User: The target is a DUF1541 domain-containing protein from Enterococcus.

Target sequence: MITSERNRNKNNQADLKKAQQPKFQIDEQVTVTTGYSPGTQAMTGKIAGSYDTRAYTVTYQPTNGQPLVVNYKWIIQEEIVDSPKEKLTNGKMVLLNADHQIGMEGAKAVIESSISTTVYKIEYPELANETGTHQVWMIEEDLMQPGNE

Starting binder: MSADELEEKLDLLEEYLRQVERGEIPIEPPPSFSRFLEENFDEVLRTNPRLAPYREVARRILRRRAAARQ

Computed backbone of the complex, before any changes:
């Protein structure tokens, strides 16, 4: 039986507004600066999408019994159940309509912070299928051009 | 805030405190919980007996936050 997992692609935010003046272009190679420490390997990938929206950090309780995820970056406005267009204030309780990680879909979350910005989706090399979790949405400060000054 | 939203926030706070006590997550609180605890600690514990077991964990969180403000 063919699964209905394609229905989750409607949750890829059909209402997303494509970025009008993105700093990074589609297919541009970028280096992920988030989580970088001296002596560790910085991740690189290419821009697969860019959108203008509001990005939030959230704290949420996974539905699968895993520990609470604190200050998760990033959930976008379109990934919040019944979200209005205006900014959700810090401390607001919401339900997540996203599946970046197992247990996230339908989880209860609290809004920790927000920023209106361009968000980027990164496509990693084949190594992205190995162990490790990658941030789904990046903002400009999470990225840099490799070797460009 | 509605009474239902407050109850949901208290549910999440209880779960956070439990997980810190059990060592499942780091003690450093997100801003939403630290602010709520700082502003409401004594009243929250008095009116929500289900949180009473976590009094010492909550005090540790507040002490760490107070020290970080120095």
């Amino acid at each position: 039986m063919i699964t209905s997992e394609r229905n989750r692609n409607k949750n890829n935010q059909a209402d997303l507004k494509k970025a009008q003046q993105p700093k990074f272009q589609i297919d541009e190679q970028v280096t992920v600066t988030t989580g970088y420490s001296p002596g560790t390997q910085a991740m690189t990938g290419k821009i697969a999408g860019s959108y203008d929206t509001r990005a939030y950090t959230v704290t949420y309780q996974p539905t699968n019994g895993q520990p609470l995820v604190v200050n998760y970056k990033w959930i976008i406005q379109e990934e919040i159940v019944d979200s209005p267009k205006e900014k959700l204030t810090n401390g607001k309780m919401v339900l997540l309509n996203a599946d970046h990680q197992i247990g996230m879909e339908g989880a209860k979350a609290v809004i920790e912070s927000s920023i209106s910005t361009t968000v980027y989706k990164i496509e990693y090399p084949e190594l992205a299928n190995e162990t490790g979790t990658h941030q789904v949405w990046m903002i400009e400060e999470d990225l840099m051009q490799p070797g460009n000054e | 805030m509605s009474a239902d939203e407050l109850e949901e926030k208290l549910d999440l706070l209880e779960e956070y405190l439990r997980q810190v006590e059990r060592g499942e997550i780091p003690i450093e609180p997100p801003p939403s919980f630290s602010r709520f605890l700082e502003e409401n600690f004594d009243e929250v514990l008095r009116t929500n007996p289900r949180l009473a077991p976590y009094r010492e964990v909550a005090r540790r969180i507040l002490r760490r936050r107070a020290a970080a403000r120095q």

Expert: All structures and binding outcomes here are computed predictions, with no assay behind them.

User: Does I27D undermine what the starting binder already does well against the target?

Expert: No, it is predicted to build on it, and this variant becomes the template. Binder position 27 lies in a loop and makes no steady target contact as either isoleucine or aspartate, so the contacts don't explain the gain.

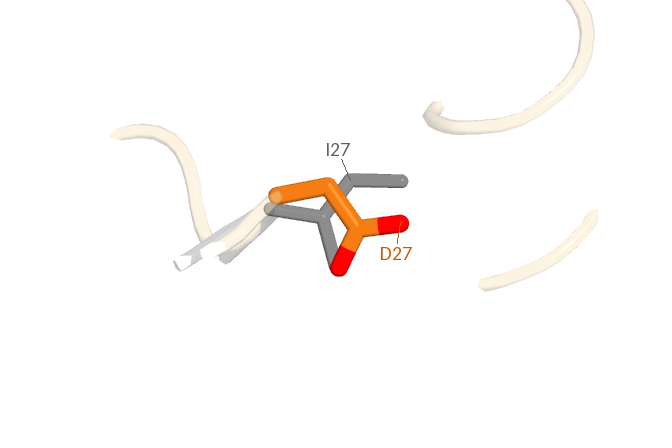
I27D, with the old side chain gray and the new one orange; target residues, blue in these close-ups, are too distant to appear. Only one of the repeated predictions is pictured each time, with dashes for its possible hydrogen bonds; the text follows the consensus of the predictions, so the two can differ.

User: Does L12I leave the binder's affinity intact?

Expert: No, predicted affinity drops, so Leu12 stays. Both side chains, on the binder's first helix, pack against the target's Leu68, Met93 and Val110, and binder Glu15 now meets target Gln61. Isoleucine branches nearer the backbone, which may suit the helix or this hydrophobic patch less well.

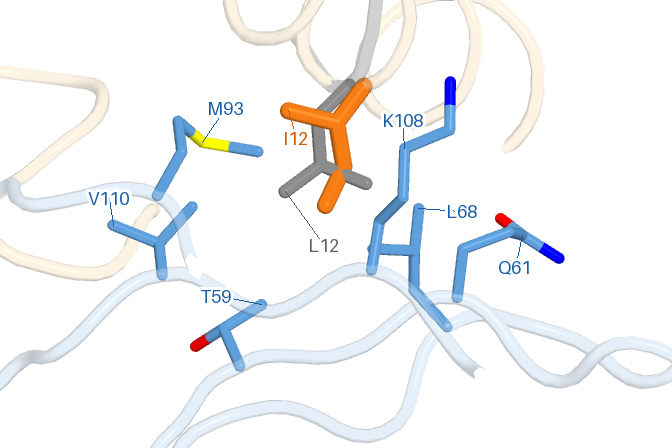
L12I beside target Leu68, Met93 and Val110.

User: Can you tell me whether E15F damages the interface?

Expert: Yes, predicted binding suffers. Glu15, in the first helix, only grazes target Gln61 and Leu68. Phenylalanine packs against both, and binder Glu8 and Asp11 reach target Lys108. However, binder Gln19 loses its hydrogen bond to Gln61 and its packing on Leu68, suggesting that the ring crowds a useful neighbor.

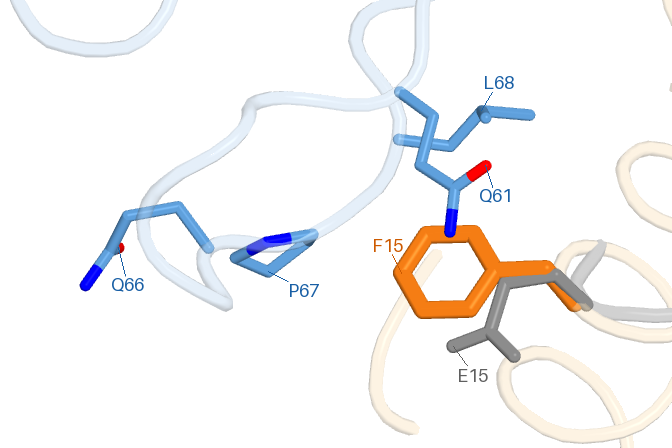
E15F near target Gln61 and Leu68.

User: Does E8R reduce binding to the target?

Expert: Yes, it reduces predicted binding. Either residue packs on target Met93 from the first helix, so the contacts offer no explanation. Possibly the positive charge is unwelcome near the target's Lys108.

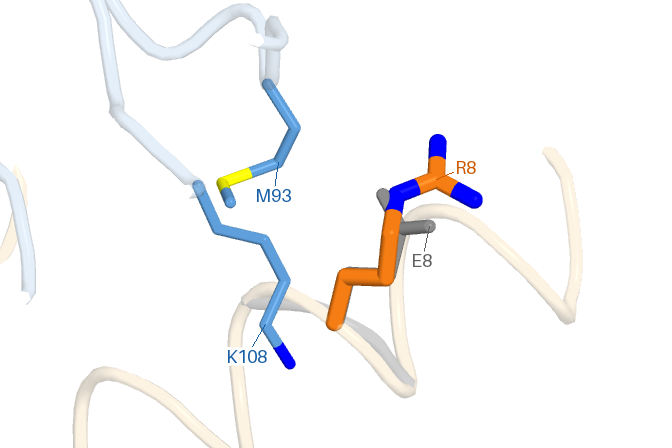
E8R with target Met93 and Lys108.

User: True or false: the E24R variant would outperform the template.

Expert: False, it is expected to underperform. This loop position only brushes target Pro67 before and after. Elsewhere, binder Glu8 and Tyr16 pick up target Lys108 and Val70, but binder Leu12 leaves target Leu68 and binder Gln19 loses its hydrogen bond to target Gln61. The cost may therefore be indirect.

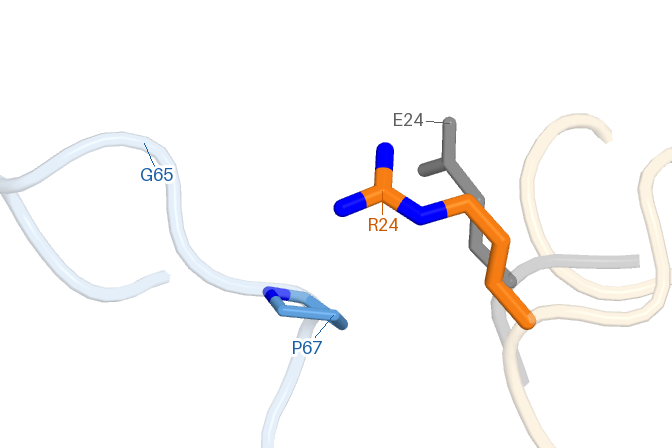
E24R near target Gly65 and Pro67.

User: Rate P31L as a modification to binding.

Expert: Harmful, going by the prediction. Pro31, in the binder's second helix, lightly touches target Asn71 and Glu112, while leucine retains only the faint Glu112 contact. A larger hydrophobic group may gain little beside these polar residues.

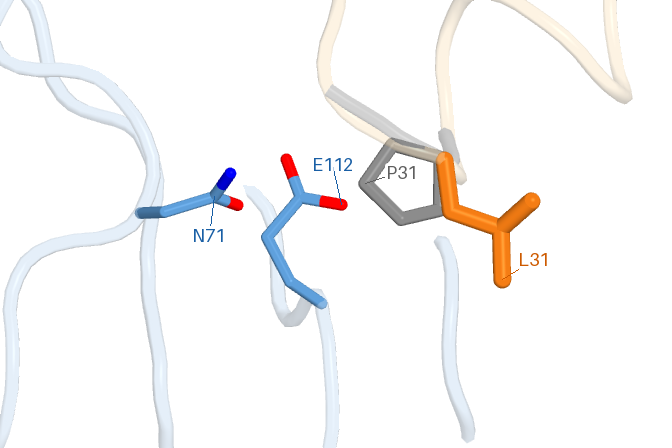
P31L beside target Asn71 and Glu112.

User: Does K9E undermine what the template does well?

Expert: Yes, it is predicted to undermine it. From the first helix, Lys9 hydrogen-bonds to the backbone of target Gly91 and packs on Gly91 and Met93. Glutamate keeps only Met93, and binder Glu5 loses its packing and backbone hydrogen bond with that methionine. A carboxylate may be a poor match for this largely nonpolar spot.

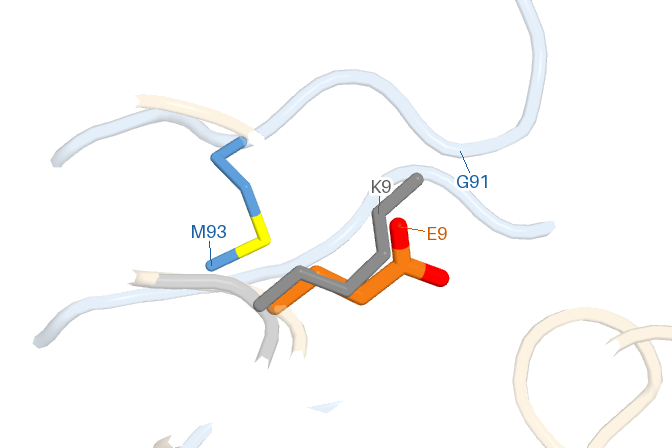
K9E with target Gly91 and Met93.

User: Does E15N leave affinity intact?

Expert: No, predicted affinity actually increases, and the edit joins the template. Where glutamate barely reached, asparagine hydrogen-bonds to target Gln61. Binder Tyr16 also gains target Val70, and binder Glu8 shifts from target Met93 to Lys108. A compact amide seems to suit this site better than either a carboxylate or a bulky ring.

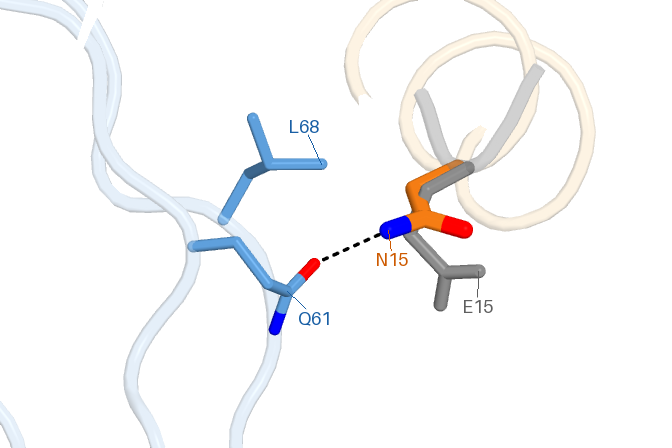
E15N beside target Gln61 and Leu68.

User: Would A3P damage the interface?

Expert: No, binding likely holds in the model, and the template keeps Ala3. Neither residue steadily contacts the target. Proline is often tolerated at the start of a helix, which may explain the tie.

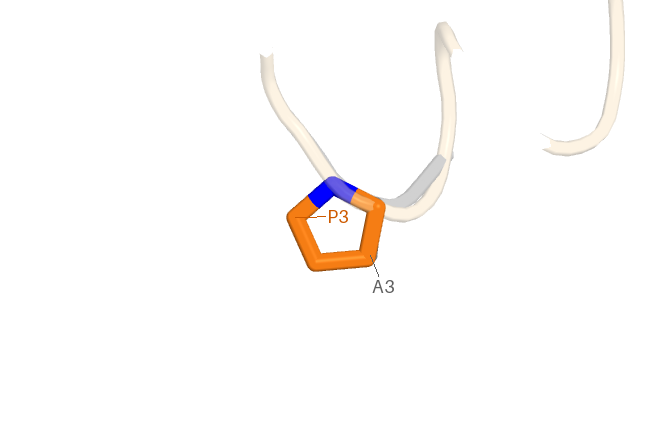
A3P, with no target residue close enough to draw.

User: Does I25M reduce binding?

Expert: Yes, computed binding falls. Ile25, in the binder's loop, rests on target Pro67, and methionine extends to Leu68 and Val70 as well. Meanwhile, binder Leu12 loses its packing on target Gln61, Leu68 and Val110. The longer side chain seems to win its contacts at the first helix's expense.

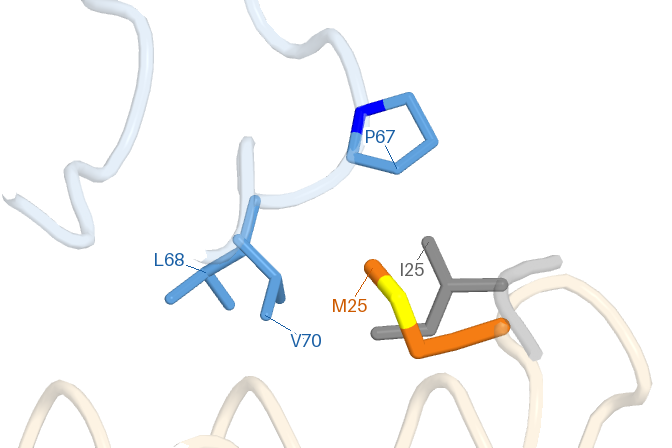
I25M with target Pro67, Leu68 and Val70.

User: True or false: P30M would bind better than the template.

Expert: False, it is predicted to do far worse. Pro30, in the loop, packs on target Thr59, Val70 and Glu112, and methionine loses Glu112. Binder Tyr16 and Ile25 abandon target Val70 and Pro67, respectively, for Leu68, while binder Phe33 leaves target Thr59. The rigid proline probably shapes the loop and positions these neighbors.

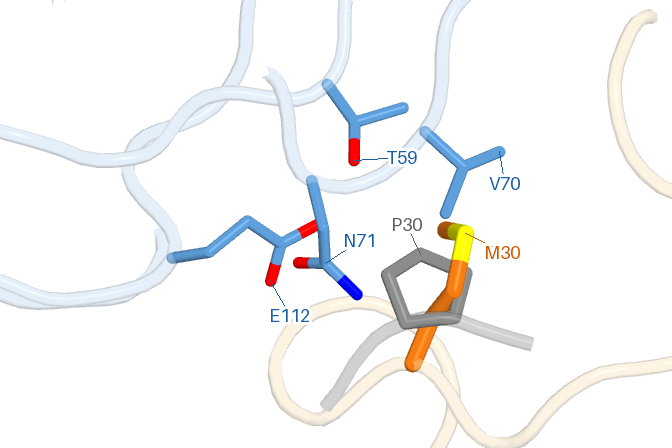
P30M among target Thr59, Val70, Asn71 and Glu112.

User: How would you rate K9F?

Expert: Most likely beneficial for predicted binding, so it enters the template. Phenylalanine gives up lysine's hydrogen bond to target Gly91, keeps Met93 and adds Val110, although binder Leu12 loses target Gln61 and Leu68. Glutamate also lacks that hydrogen bond and fares worse, which suggests that hydrophobic packing can more than replace it.

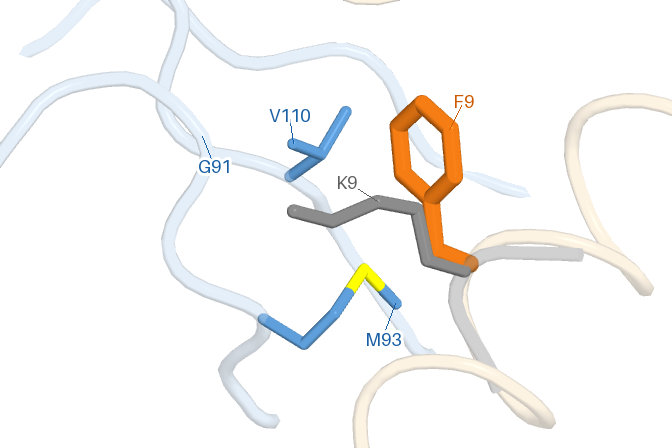
K9F with target Gly91, Met93 and Val110.

User: Does D11L undermine the template's strengths?

Expert: No, it keeps pace in the prediction, and Asp11 stays. This first-helix aspartate only skims target Lys108, and leucine has no steady contact, though binder Leu12 regains target Gln61. Position 11 appears peripheral.

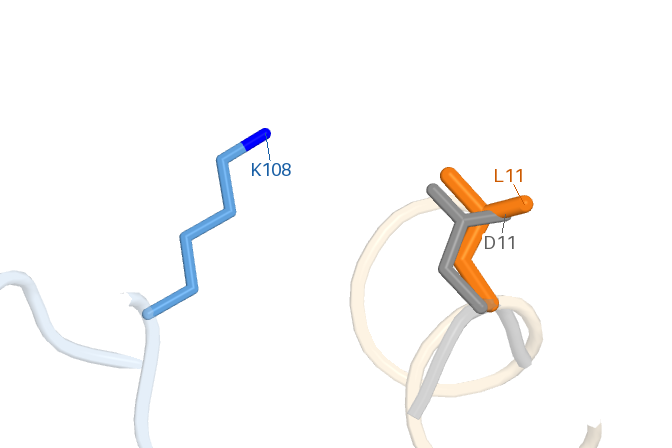
D11L near target Lys108.

User: Is affinity intact after P31E?

Expert: Yes, predicted affinity is about the same, and the template is unchanged. Like leucine, glutamate drops the faint contact with target Asn71 and just brushes Glu112, while binder Ile25 moves from target Pro67 to Leu68. Proline thus seems dispensable here, with a polar replacement better tolerated than a hydrophobic one.

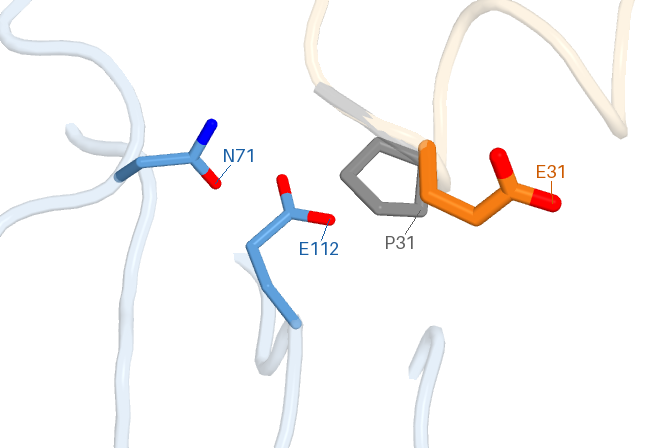
P31E beside target Asn71 and Glu112.

User: Can you tell whether F33M damages the interface?

Expert: No, modelled binding likely holds, and Phe33 is retained. From the second helix, the ring packs on target Thr59 and Leu68, which methionine only grazes. Binder Leu12 gains target Gln61, perhaps offsetting the looser fit.

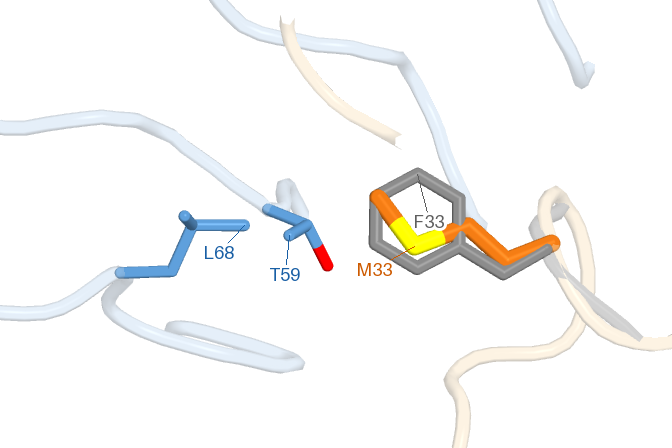
F33M with target Thr59 and Leu68.

User: Does E24D reduce binding?

Expert: No, predicted binding holds, so the template keeps Glu24. Both acids make only slight contact with target Pro67. Given the loss with arginine, negative charge may matter more here than exact length.

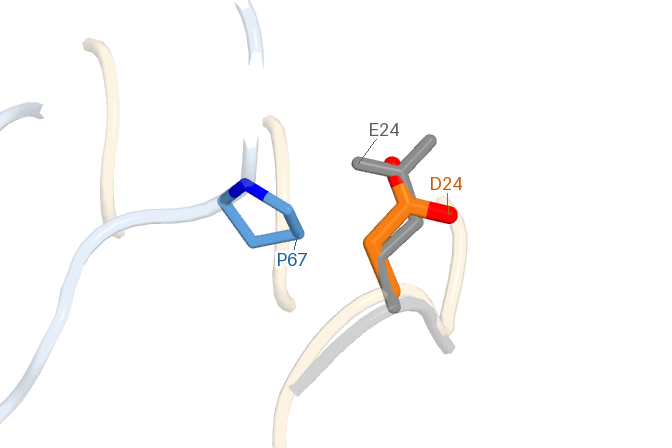
E24D near target Pro67.

User: Which design is best overall?

Expert: The template carrying I27D, E15N and K9F, which has a confidently modelled interface and is predicted to bind far better than the start.

Final binder: MSADELEEFLDLLENYLRQVERGEIPDEPPPSFSRFLEENFDEVLRTNPRLAPYREVARRILRRRAAARQ

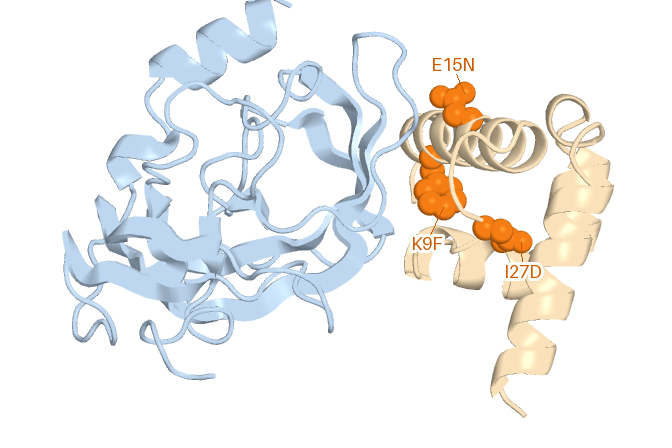
The final complex, with the target pale blue, the binder pale orange and the side chains changed from the start as orange spheres.

User: What does this target want from a binder?

Expert: The predictions favor hydrophobic cover for the target's Met93 and Val110, supplied by an aromatic ring at binder position 9 and leucine at 12. They also favor a compact rigid proline at 30, against target Thr59, Val70 and Glu112. Binder Tyr16, Ile25 and Phe33 add packing on target Val70, Pro67 and Leu68, respectively.

Polar contacts complete the modelled interface. A small amide at binder position 15 hydrogen-bonds to target Gln61. Binder Glu5 forms a salt bridge with target Lys92, and binder Gln19 and Ser32 hydrogen-bond to the target's Leu68 backbone and Glu112, respectively, though these positions go untested. Aspartate is favored at binder position 27 despite making no steady contact.

On the binder, the predictions argue against arginine at 8 or 24, glutamate at 9, isoleucine at 12, a bulky ring at 15, leucine at 31, and methionine at 25 or especially 30. Extra contacts from one side chain can come at its neighbors' expense.